# Redesigning a nanobody against a MaoC-like domain protein

The target was a bacterial MaoC-like domain-containing protein, and the sequence used may be only one domain of it. The binder was a nanobody, a single antibody domain that reaches its target mainly through three loops, CDR1 to CDR3. Residues are numbered sequentially along each chain.

Target sequence: MTDFHVSVGECYTFSKTVSESDVYLFAGLTGDLAPNHVNEAMMAKTSYGARIAHGALLVGFMSTASTHVIGANDAENETAVSLGYDKVRFLAPVYFGDTVTVTYSIDRIDPERRRSEADIKVTNQAGVLVAVARHILKWVPNS

Starting design: EVQLVESGGGLVQAGGSLRLSCVASGIPVDAGPMAWYRQPPGNERDWVATIFGDELLYADSVKGRFTVSRDNAKNTLYLQMNSLEPEDTATYYCWDSVATIWGQGTLVTVSS

The predicted pose of the binder on its target:
């Protein structure tokens, strides 16, 4: 069994209700003021029916889940950093008031490269899959 | 007036196969992500499979046994279910992400 900071099979969850203030803070911070996120009257005329959260906000929640992995597995002499996300897909809209749950599952480690890979699924309160991604953590020596 | 109508459910013995159909009207079947879910008796709805462009995603419990596909000319989404097991017994629902709607469901019963 390979000794590393994390193990295959580790699974972490993070859950949050997406509020109007979450979306508007994200929009203000990033400058992404697309009407999809901020114009209720316009969205009422579309098949979506209401404002929706940015897909990119969900990637922020994925980052929160990875922080739980790092915190649960304190690495002496190395700093964990996000190397990247692969194959991010937004598969259903997230409305204001929806509760999303990020499930972060480590399914591969590479001790030689000092990396871990995780499968990420994001579901809403009705069990609908709203996003998926693959996340790569890299542990970088402090010295 | 967007509608999804599932069909093809029924009673099948373990090890058998079924193909479910979901006919879409009012929206193209390739407008965005579409998915199959299932609700076992007395349980919550579980994700089964998603198709989005050329990407096919499956729940671990059905990988290698189920195949999602579509026919744009018939505006129909399919779920081919092979090697059925009693735990596959559920009402199967079609979901469209663009219209955010469910179909009415089609019952699949797998007997041992």
């Amino acid at each position: 069994m390979t000794d590393f900071h994390v193990s295959v099979g580790e699974c972490y969850t993070f859950s949050k209700t997406v509020s109007e203030s979450d979306v508007y803070l994200f929009a203000g911070l990033t400058g992404d003021l697309a009407p999809n996120h901020v114009n209720e009257a316009m969205m009422a005329k579309t098949s979506y029916g209401a404002r929706i959260a940015h897909g990119a906000l969900l990637v922020g929640f994925m980052s929160t889940a990875s922080t739980h992995v790092i915190g649960a597995n304190d690495a002496e002499n190395e700093t964990a950093v996000s190397l990247g996300y692969d194959k991010v897909r937004f598969l259903a809209p997230v409305y204001f008031g929806d509760t999303v749950t990020v499930t972060y599952s480590i399914d591969r480690i590479d001790p030689e490269r000092r990396r871990s890979e995780a499968d990420i699924k994001v579901t809403n309160q009705a069990g609908v899959l709203v996003a998926v991604a693959r996340h790569i953590l890299k542990w970088v020596p402090n010295s | 007036e967007v509608q999804l109508v599932e069909s093809g459910g029924g009673l099948v013995q373990a090890g058998g196969s079924l193909r479910l159909s979901c006919v879409a009207s009012g929206i193209p079947v390739d407008a965005g992500p579409m998915a199959w879910y299932r609700q076992p008796p007395g349980n919550e709805r579980d994700w089964v499979a998603t198709i989005f462009g050329d990407e096919l995603l499956y729940a671990d419990s059905v990988k290698g046994r189920f195949t999602v596909s579509r026919d744009n000319a018939k505006n129909t989404l399919y779920l081919q279910m092979n090697s059925l097991e009693p735990e596959d017994t559920a009402t199967y629902y079609c979901w469209d992400s663009v219209a955010t709607i469910w179909g009415q469901g089609t019952l699949v019963t797998v007997s041992s």

The structures and the outcomes alike were computed, not measured: each change was judged on a predicted complex and how favorable its interface looked. Whether any of these designs really binds is unknown.

The starting design sat on a mostly greasy patch of target loops. CDR2 gathered around the target's Leu91 through the binder's Thr50, Phe52 and Leu57, while the binder's Glu55 formed a salt bridge with the target's Arg89. In CDR1, Pro33 also rested on Leu91. In CDR3, Trp95 covered the target's Ala92 and Val128, and Ser97 lay against Ala92. Three framework residues completed the contact: Tyr37 and Trp102 at Val128, and Trp47 at Lys121 and Leu129. Each step below began from the working design, meaning the best one so far.

**Step 1.** The mutation was p.Val98Ser, in CDR3. It was predicted to leave binding about the same, and the working design stayed as it was. Val98 had only grazed the target's Ser47, and the smaller, polar serine did likewise. Nearby, the binder's Ser97 gained a hydrogen bond to the backbone of the target's Leu91. With so little contact at position 98 before or after, a small effect was unsurprising.

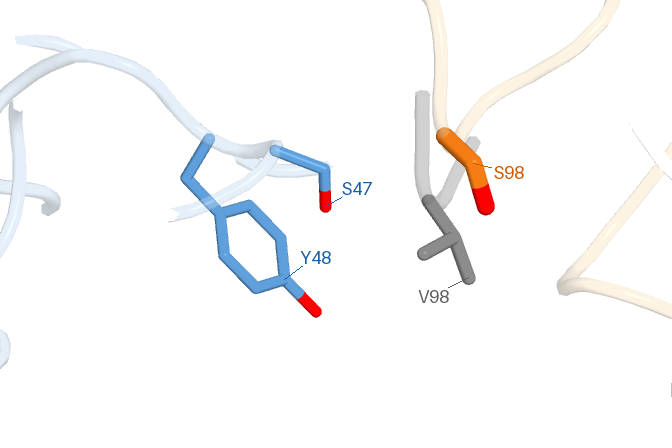
p.Val98Ser in CDR3 near the target's Ser47 and Tyr48, with the old side chain in gray, the new one in orange and the target's residues in blue. Dashes in these pictures mark polar contacts in a single prediction; a bond that most other predictions lack is treated as absent in the text.

**Step 2.** Three CDR2 mutations were made together: p.Thr50Leu, p.Glu55Ser and p.Leu57Gly. The variant was predicted to bind much more weakly and was not kept. Thr50 and Leu57 had rested on the target's Leu91, and Glu55 had paired with Arg89. The model found no reliable placement for the new binder, so its contacts could not be read. Serine cannot carry glutamate's negative charge, and losing that partner for Arg89 may have contributed, but the three effects could not be separated.

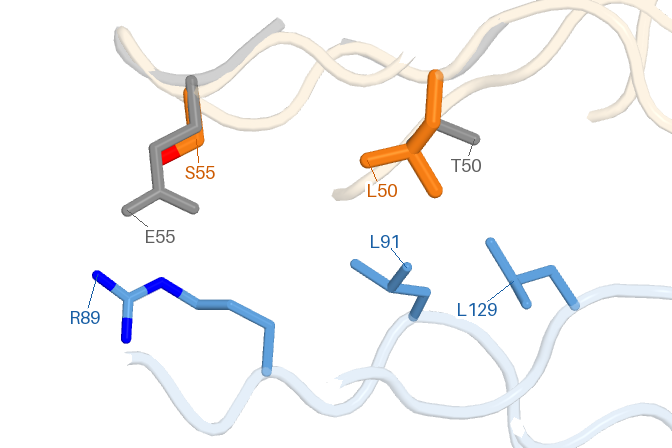
p.Thr50Leu and p.Glu55Ser, with the variant laid onto the earlier design's pose, near the target's Arg89, Leu91 and Leu129.

**Step 3.** CDR3 took p.Trp95Tyr, p.Val98Thr and p.Thr100Phe. Together they were predicted to diminish binding, so the working design was unchanged. Trp95 had covered the target's Ala92 and Val128, whereas Val98 and Thr100 had made only slight contact, the latter with Pro93 and Tyr95. Again no dependable pose emerged. Tyrosine is smaller and more polar than tryptophan, which may suit a greasy patch less well, though either of the other mutations could be responsible.

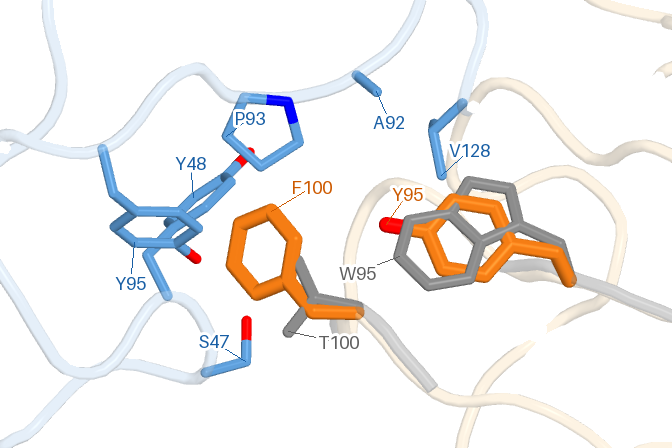
p.Trp95Tyr and p.Thr100Phe, with the variant laid onto the earlier design's pose, near the target's Ser47, Tyr48, Ala92, Pro93, Tyr95 and Val128.

**Step 4.** This variant combined p.Thr50Val and p.Leu57Phe in CDR2 with p.Val98Thr in CDR3. Predicted binding was essentially level with the working design, which was retained. Val50 touched the target's Leu91 and also Leu129; Phe57 kept Leu91 and added Val132. The backbone of Thr98 made a hydrogen bond to the target's Ser47, and the binder's Ser97 bonded to the backbone of Leu91. These extra contacts brought no predicted gain, and the contacts alone don't say why.

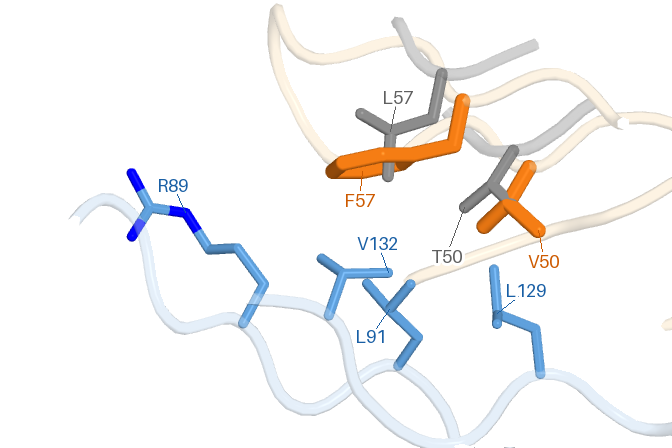
p.Thr50Val and p.Leu57Phe in CDR2 near the target's Arg89, Leu91, Leu129 and Val132.

**Step 5.** Next came p.Leu57Ile in CDR2 with p.Ser97Val and p.Ala99Ser in CDR3. The trio was predicted to bind far more weakly and was dropped. Leu57 had rested on the target's Leu91 and Ser97 on Ala92, while Ala99 had no steady contact. The model could not place the variant reliably, so nothing showed which mutation did the harm.

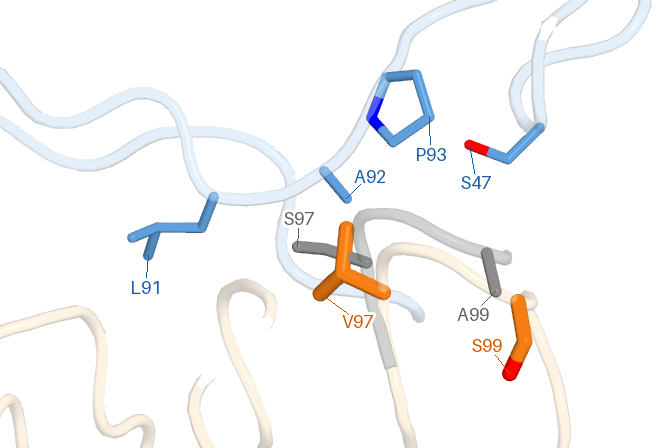
p.Ser97Val and p.Ala99Ser in CDR3 near the target's Ser47, Leu91, Ala92 and Pro93.

**Step 6.** The mutations were p.Phe52His in CDR2, with p.Ser97Asp and p.Val98Ile in CDR3. A large loss of binding was predicted, and the working design stood. Phe52 had lain against the target's Leu91, and Ser97 against Ala92. No trustworthy pose was found for the variant. Placing a charged aspartate by greasy Ala92 is a plausible problem, but it was not tested alone here.

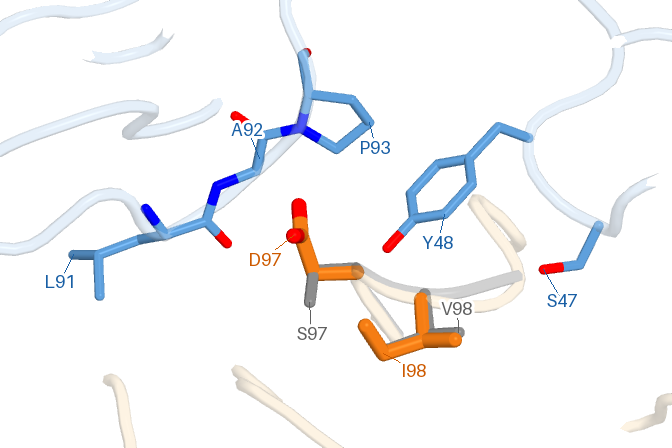
p.Ser97Asp and p.Val98Ile, with the variant laid onto the earlier design's pose, near the target's Ser47, Tyr48, Leu91, Ala92 and Pro93.

**Step 7.** A single mutation, p.Ser97Val, was made in CDR3. By itself it was predicted to weaken binding greatly, and it was not carried forward. Ser97 had sat against the target's Ala92; with valine, the predicted placement became unreliable. Valine is bulkier than serine, so one inference is that this spot had little room to spare.

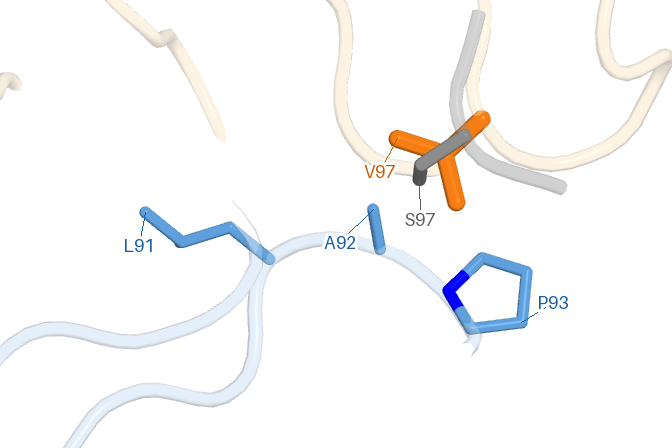
p.Ser97Val in CDR3 near the target's Leu91, Ala92 and Pro93.

**Step 8.** In CDR2, p.Phe52Leu was made alone. It was predicted to bind more tightly and became the new working design. Phe52 had lain against the target's Leu91, whereas Leu52 rested on Arg89. The binder's Thr50 lost its contact with Leu91 in the process. Perhaps the smaller leucine fitted better beside Arg89, whose long side chain has a greasy stretch.

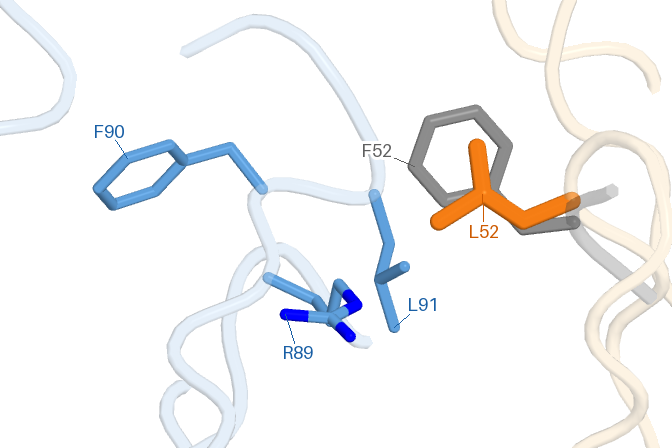
p.Phe52Leu in CDR2 near the target's Arg89, Phe90 and Leu91.

**Step 9.** With Leu52 now in place, p.Glu55Trp was tried in CDR2. It was predicted to diminish binding, and Glu55 was kept. Glutamate had formed a salt bridge with the target's Arg89; tryptophan lay against Arg89 and Lys87 instead. Thr50 regained Leu91, but Leu52 left Arg89. Both target residues are positively charged, so an uncharged side chain probably gave up a useful attraction.

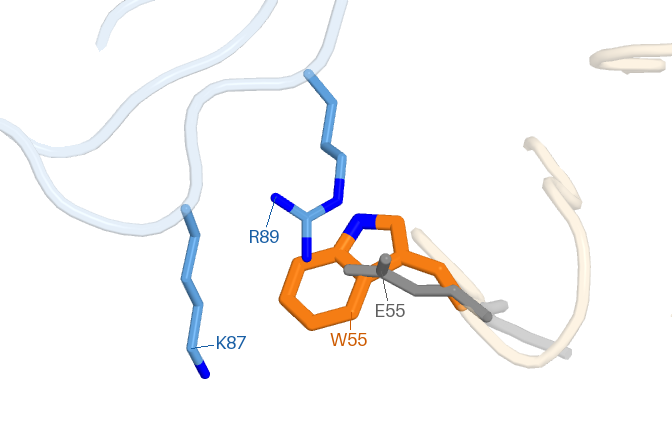
p.Glu55Trp in CDR2 near the target's Lys87 and Arg89.

**Step 10.** The mutation p.Val98Ser was repeated, this time beside Leu52. Here it was predicted to bind more weakly, and Val98 remained. Valine had grazed the target's Ser47 and Tyr48, while serine settled more firmly on Ser47. Elsewhere, the binder's Thr100 lost its contact with Pro93. That loss may account for the drop, since the contact at position 98 itself had not shrunk.

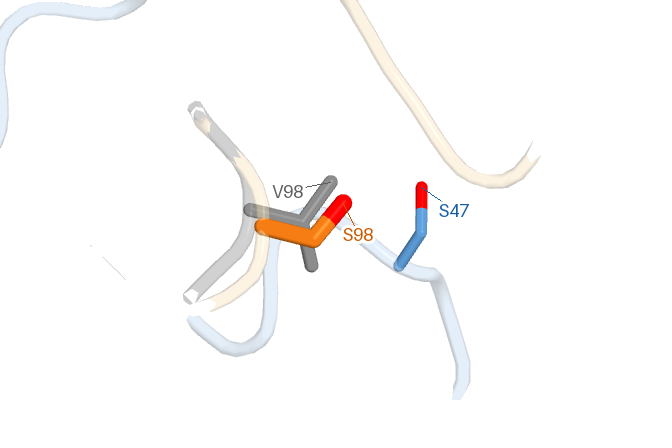
p.Val98Ser in CDR3, with the old binder laid onto the new pose, near the target's Ser47.

**Step 11.** Three mutations were combined: p.Leu57Met in CDR2, and p.Trp95Tyr and p.Thr100Phe in CDR3. The set was predicted to diminish binding, leaving the working design in place. Met57 still touched the target's Leu91, and Tyr95 still touched Val128. Phe100 kept Pro93 and added Tyr48, while Ser97 gained a hydrogen bond to the backbone of Leu91. On contacts alone this looked at least as good, so they do not explain the result.

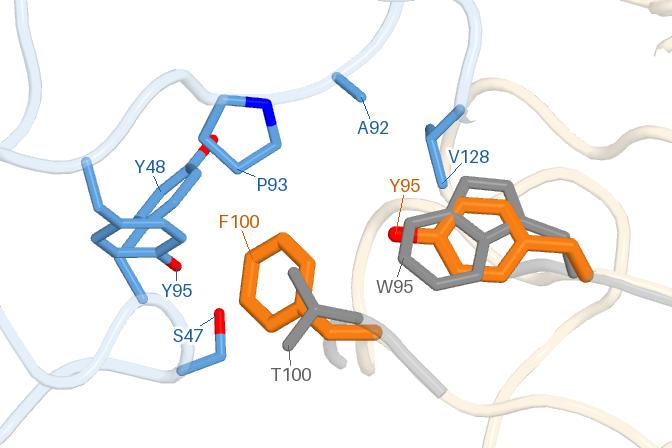
p.Trp95Tyr and p.Thr100Phe in CDR3 near the target's Ser47, Tyr48, Ala92, Pro93, Tyr95 and Val128.

**Step 12.** CDR1 was changed through p.Pro33Thr. Predicted binding became weaker, and Pro33 stayed. Threonine still rested on the target's Leu91 and added a hydrogen bond to its backbone. However, the binder's Leu52 came away from Arg89, and Thr100 from Pro93. The new hydrogen bond seemingly did not repay those losses.

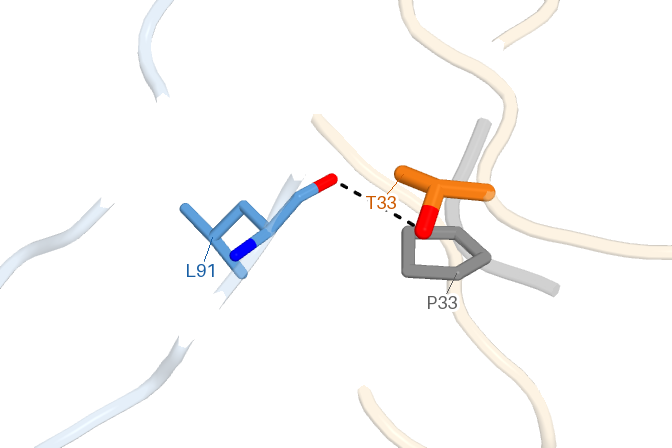
p.Pro33Thr in CDR1 near the target's Leu91.

**Step 13.** Here p.Gly53Tyr and p.Leu56Thr in CDR2 were joined by p.Val98Ser in CDR3. Together they were predicted to boost binding, and all three entered the working design. Tyr53 made slight contact with the target's Tyr48, where glycine had made none; position 56 had no steady contact either way. Ser98 grazed Ser47, Thr50 regained Leu91, and Thr100 lost Pro93. Since p.Val98Ser alone had weakened the previous working design, its partners seemed to matter, but their shares were not separated.

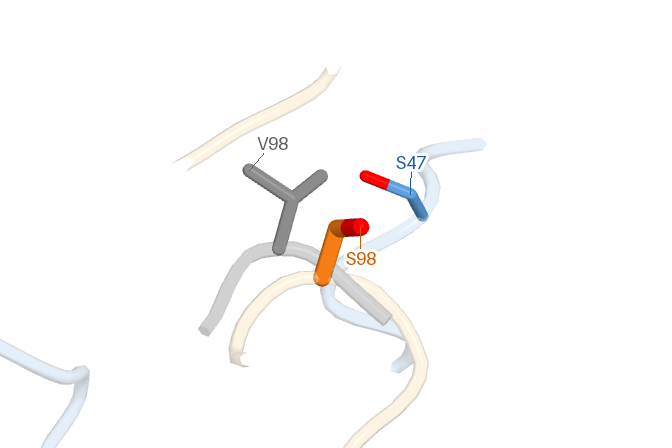
p.Val98Ser in CDR3 near the target's Ser47.

**Step 14.** The single mutation p.Trp95Leu was made in CDR3. It was predicted to bind more tightly, and Leu95 was carried forward. Trp95 had covered the target's Ala92 and Val128, and leucine kept only Val128. Around it, the binder's Ile27 reached Ser47, Trp47 exchanged Lys121 for Leu91, and the backbone of Ser98 made a hydrogen bond to the target's Tyr95. A smaller greasy side chain may have let the neighboring loops settle closer.

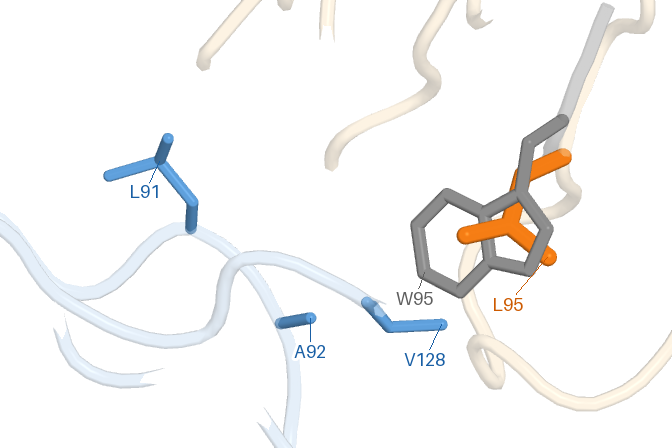
p.Trp95Leu in CDR3 near the target's Leu91, Ala92 and Val128.

**Step 15.** In CDR2, p.Tyr53Ser was tested alone. It was predicted to diminish binding, so Tyr53 was retained. Serine lost the light touch on the target's Tyr48. Ser97 gained Ala92, but Ile27 left Ser47 and Ala99 left Pro93. Serine is small and not aromatic, so it probably could not replace tyrosine's reach toward Tyr48.

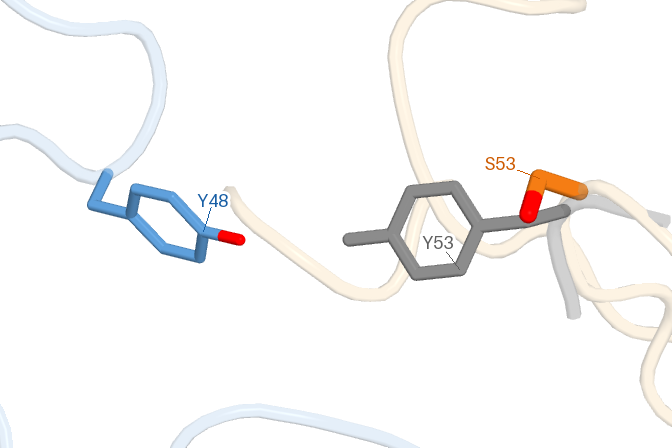
p.Tyr53Ser in CDR2 near the target's Tyr48.

**Step 16.** The mutation p.Leu52Phe restored the original residue at position 52. It was predicted to bind much more weakly, and Leu52 was kept. The whole pose shifted: Phe52 left the target's Arg89 and only brushed Tyr48. Glu55 lost its salt bridge with Arg89, Tyr37 lost Val128 and Ile27 lost Ser47, while Leu57 gained Leu91 and Ser97 gained Ala92. The bulkier aromatic ring probably fitted poorly here.

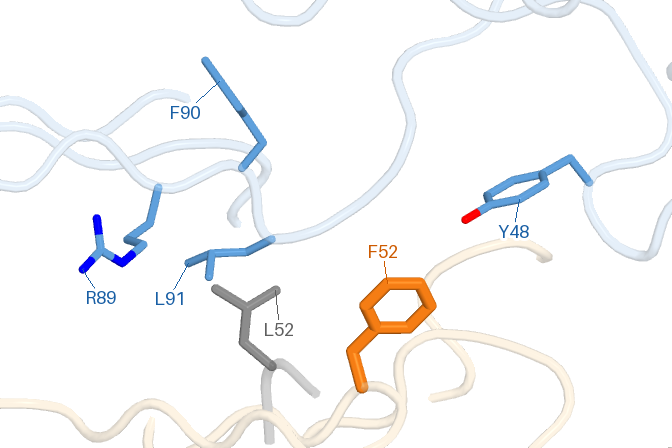
p.Leu52Phe in CDR2 near the target's Tyr48, Arg89, Phe90 and Leu91.

**Step 17.** Finally, p.Ser97Gly was made in CDR3. Predicted binding hardly moved, and Ser97 stayed. Serine had only skimmed the target's Ser47, Tyr48 and Pro93; glycine still skimmed the last two, while Ile27 lost Ser47. Removing such a small side chain had little to disturb.

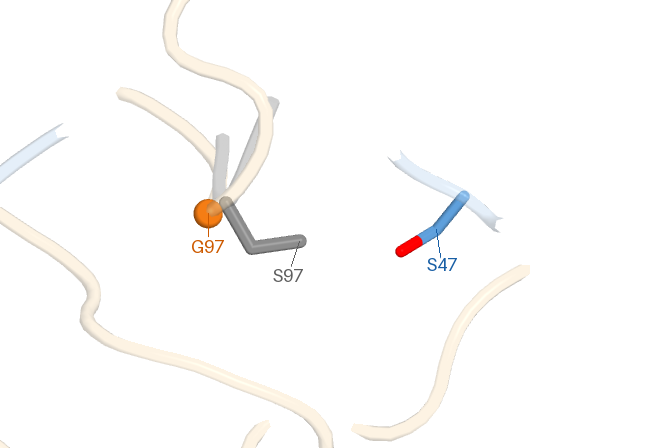
p.Ser97Gly in CDR3 near the target's Ser47.

The best design was therefore the one reached in step 14. It carried p.Phe52Leu, p.Gly53Tyr, p.Leu56Thr, p.Trp95Leu and p.Val98Ser, and was predicted to bind much more tightly than the start.

Final design: EVQLVESGGGLVQAGGSLRLSCVASGIPVDAGPMAWYRQPPGNERDWVATILYDETLYADSVKGRFTVSRDNAKNTLYLQMNSLEPEDTATYYCLDSSATIWGQGTLVTVSS

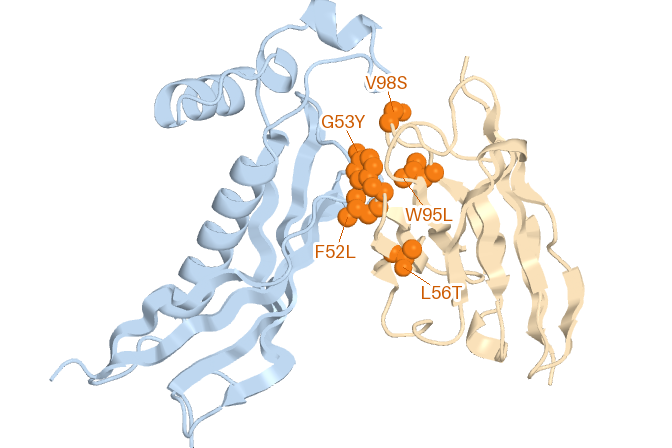
The whole final complex, with the target in pale blue, the binder in pale orange and the side chains that differ from the start as orange spheres.

What did this target want from a binder? The predictions favored a compact, mostly greasy surface with one well-placed negative charge. At position 52 they favored leucine over phenylalanine in both directions of the swap, with leucine resting on the target's Arg89. Position 55 favored glutamate, which pairs with Arg89; tryptophan there was predicted to be weaker. Position 95 favored leucine against Val128, while tyrosine appeared only in weaker combinations, never alone. Tyrosine at 53 was supported by its reversal to serine, and proline at 33 was preferred to threonine.

Position 97 called for something small: serine and glycine were about equal, valine was much worse, and aspartate was seen only within a poor combination. Position 98 depended on its surroundings, so serine there is no general rule. Positions 50 and 57 lay near Leu91 or Arg89 and probably suit greasy contact, but they were changed only in groups, so this remains tentative. Tyr37, Trp47 and Trp102 framed the site around Leu91, Val128 and Leu129 and were never varied.

The predictions thus advise against bulk at 52 or 97 and against giving up the charge at 55. They also caution against counting contacts: several variants gained some without any predicted benefit.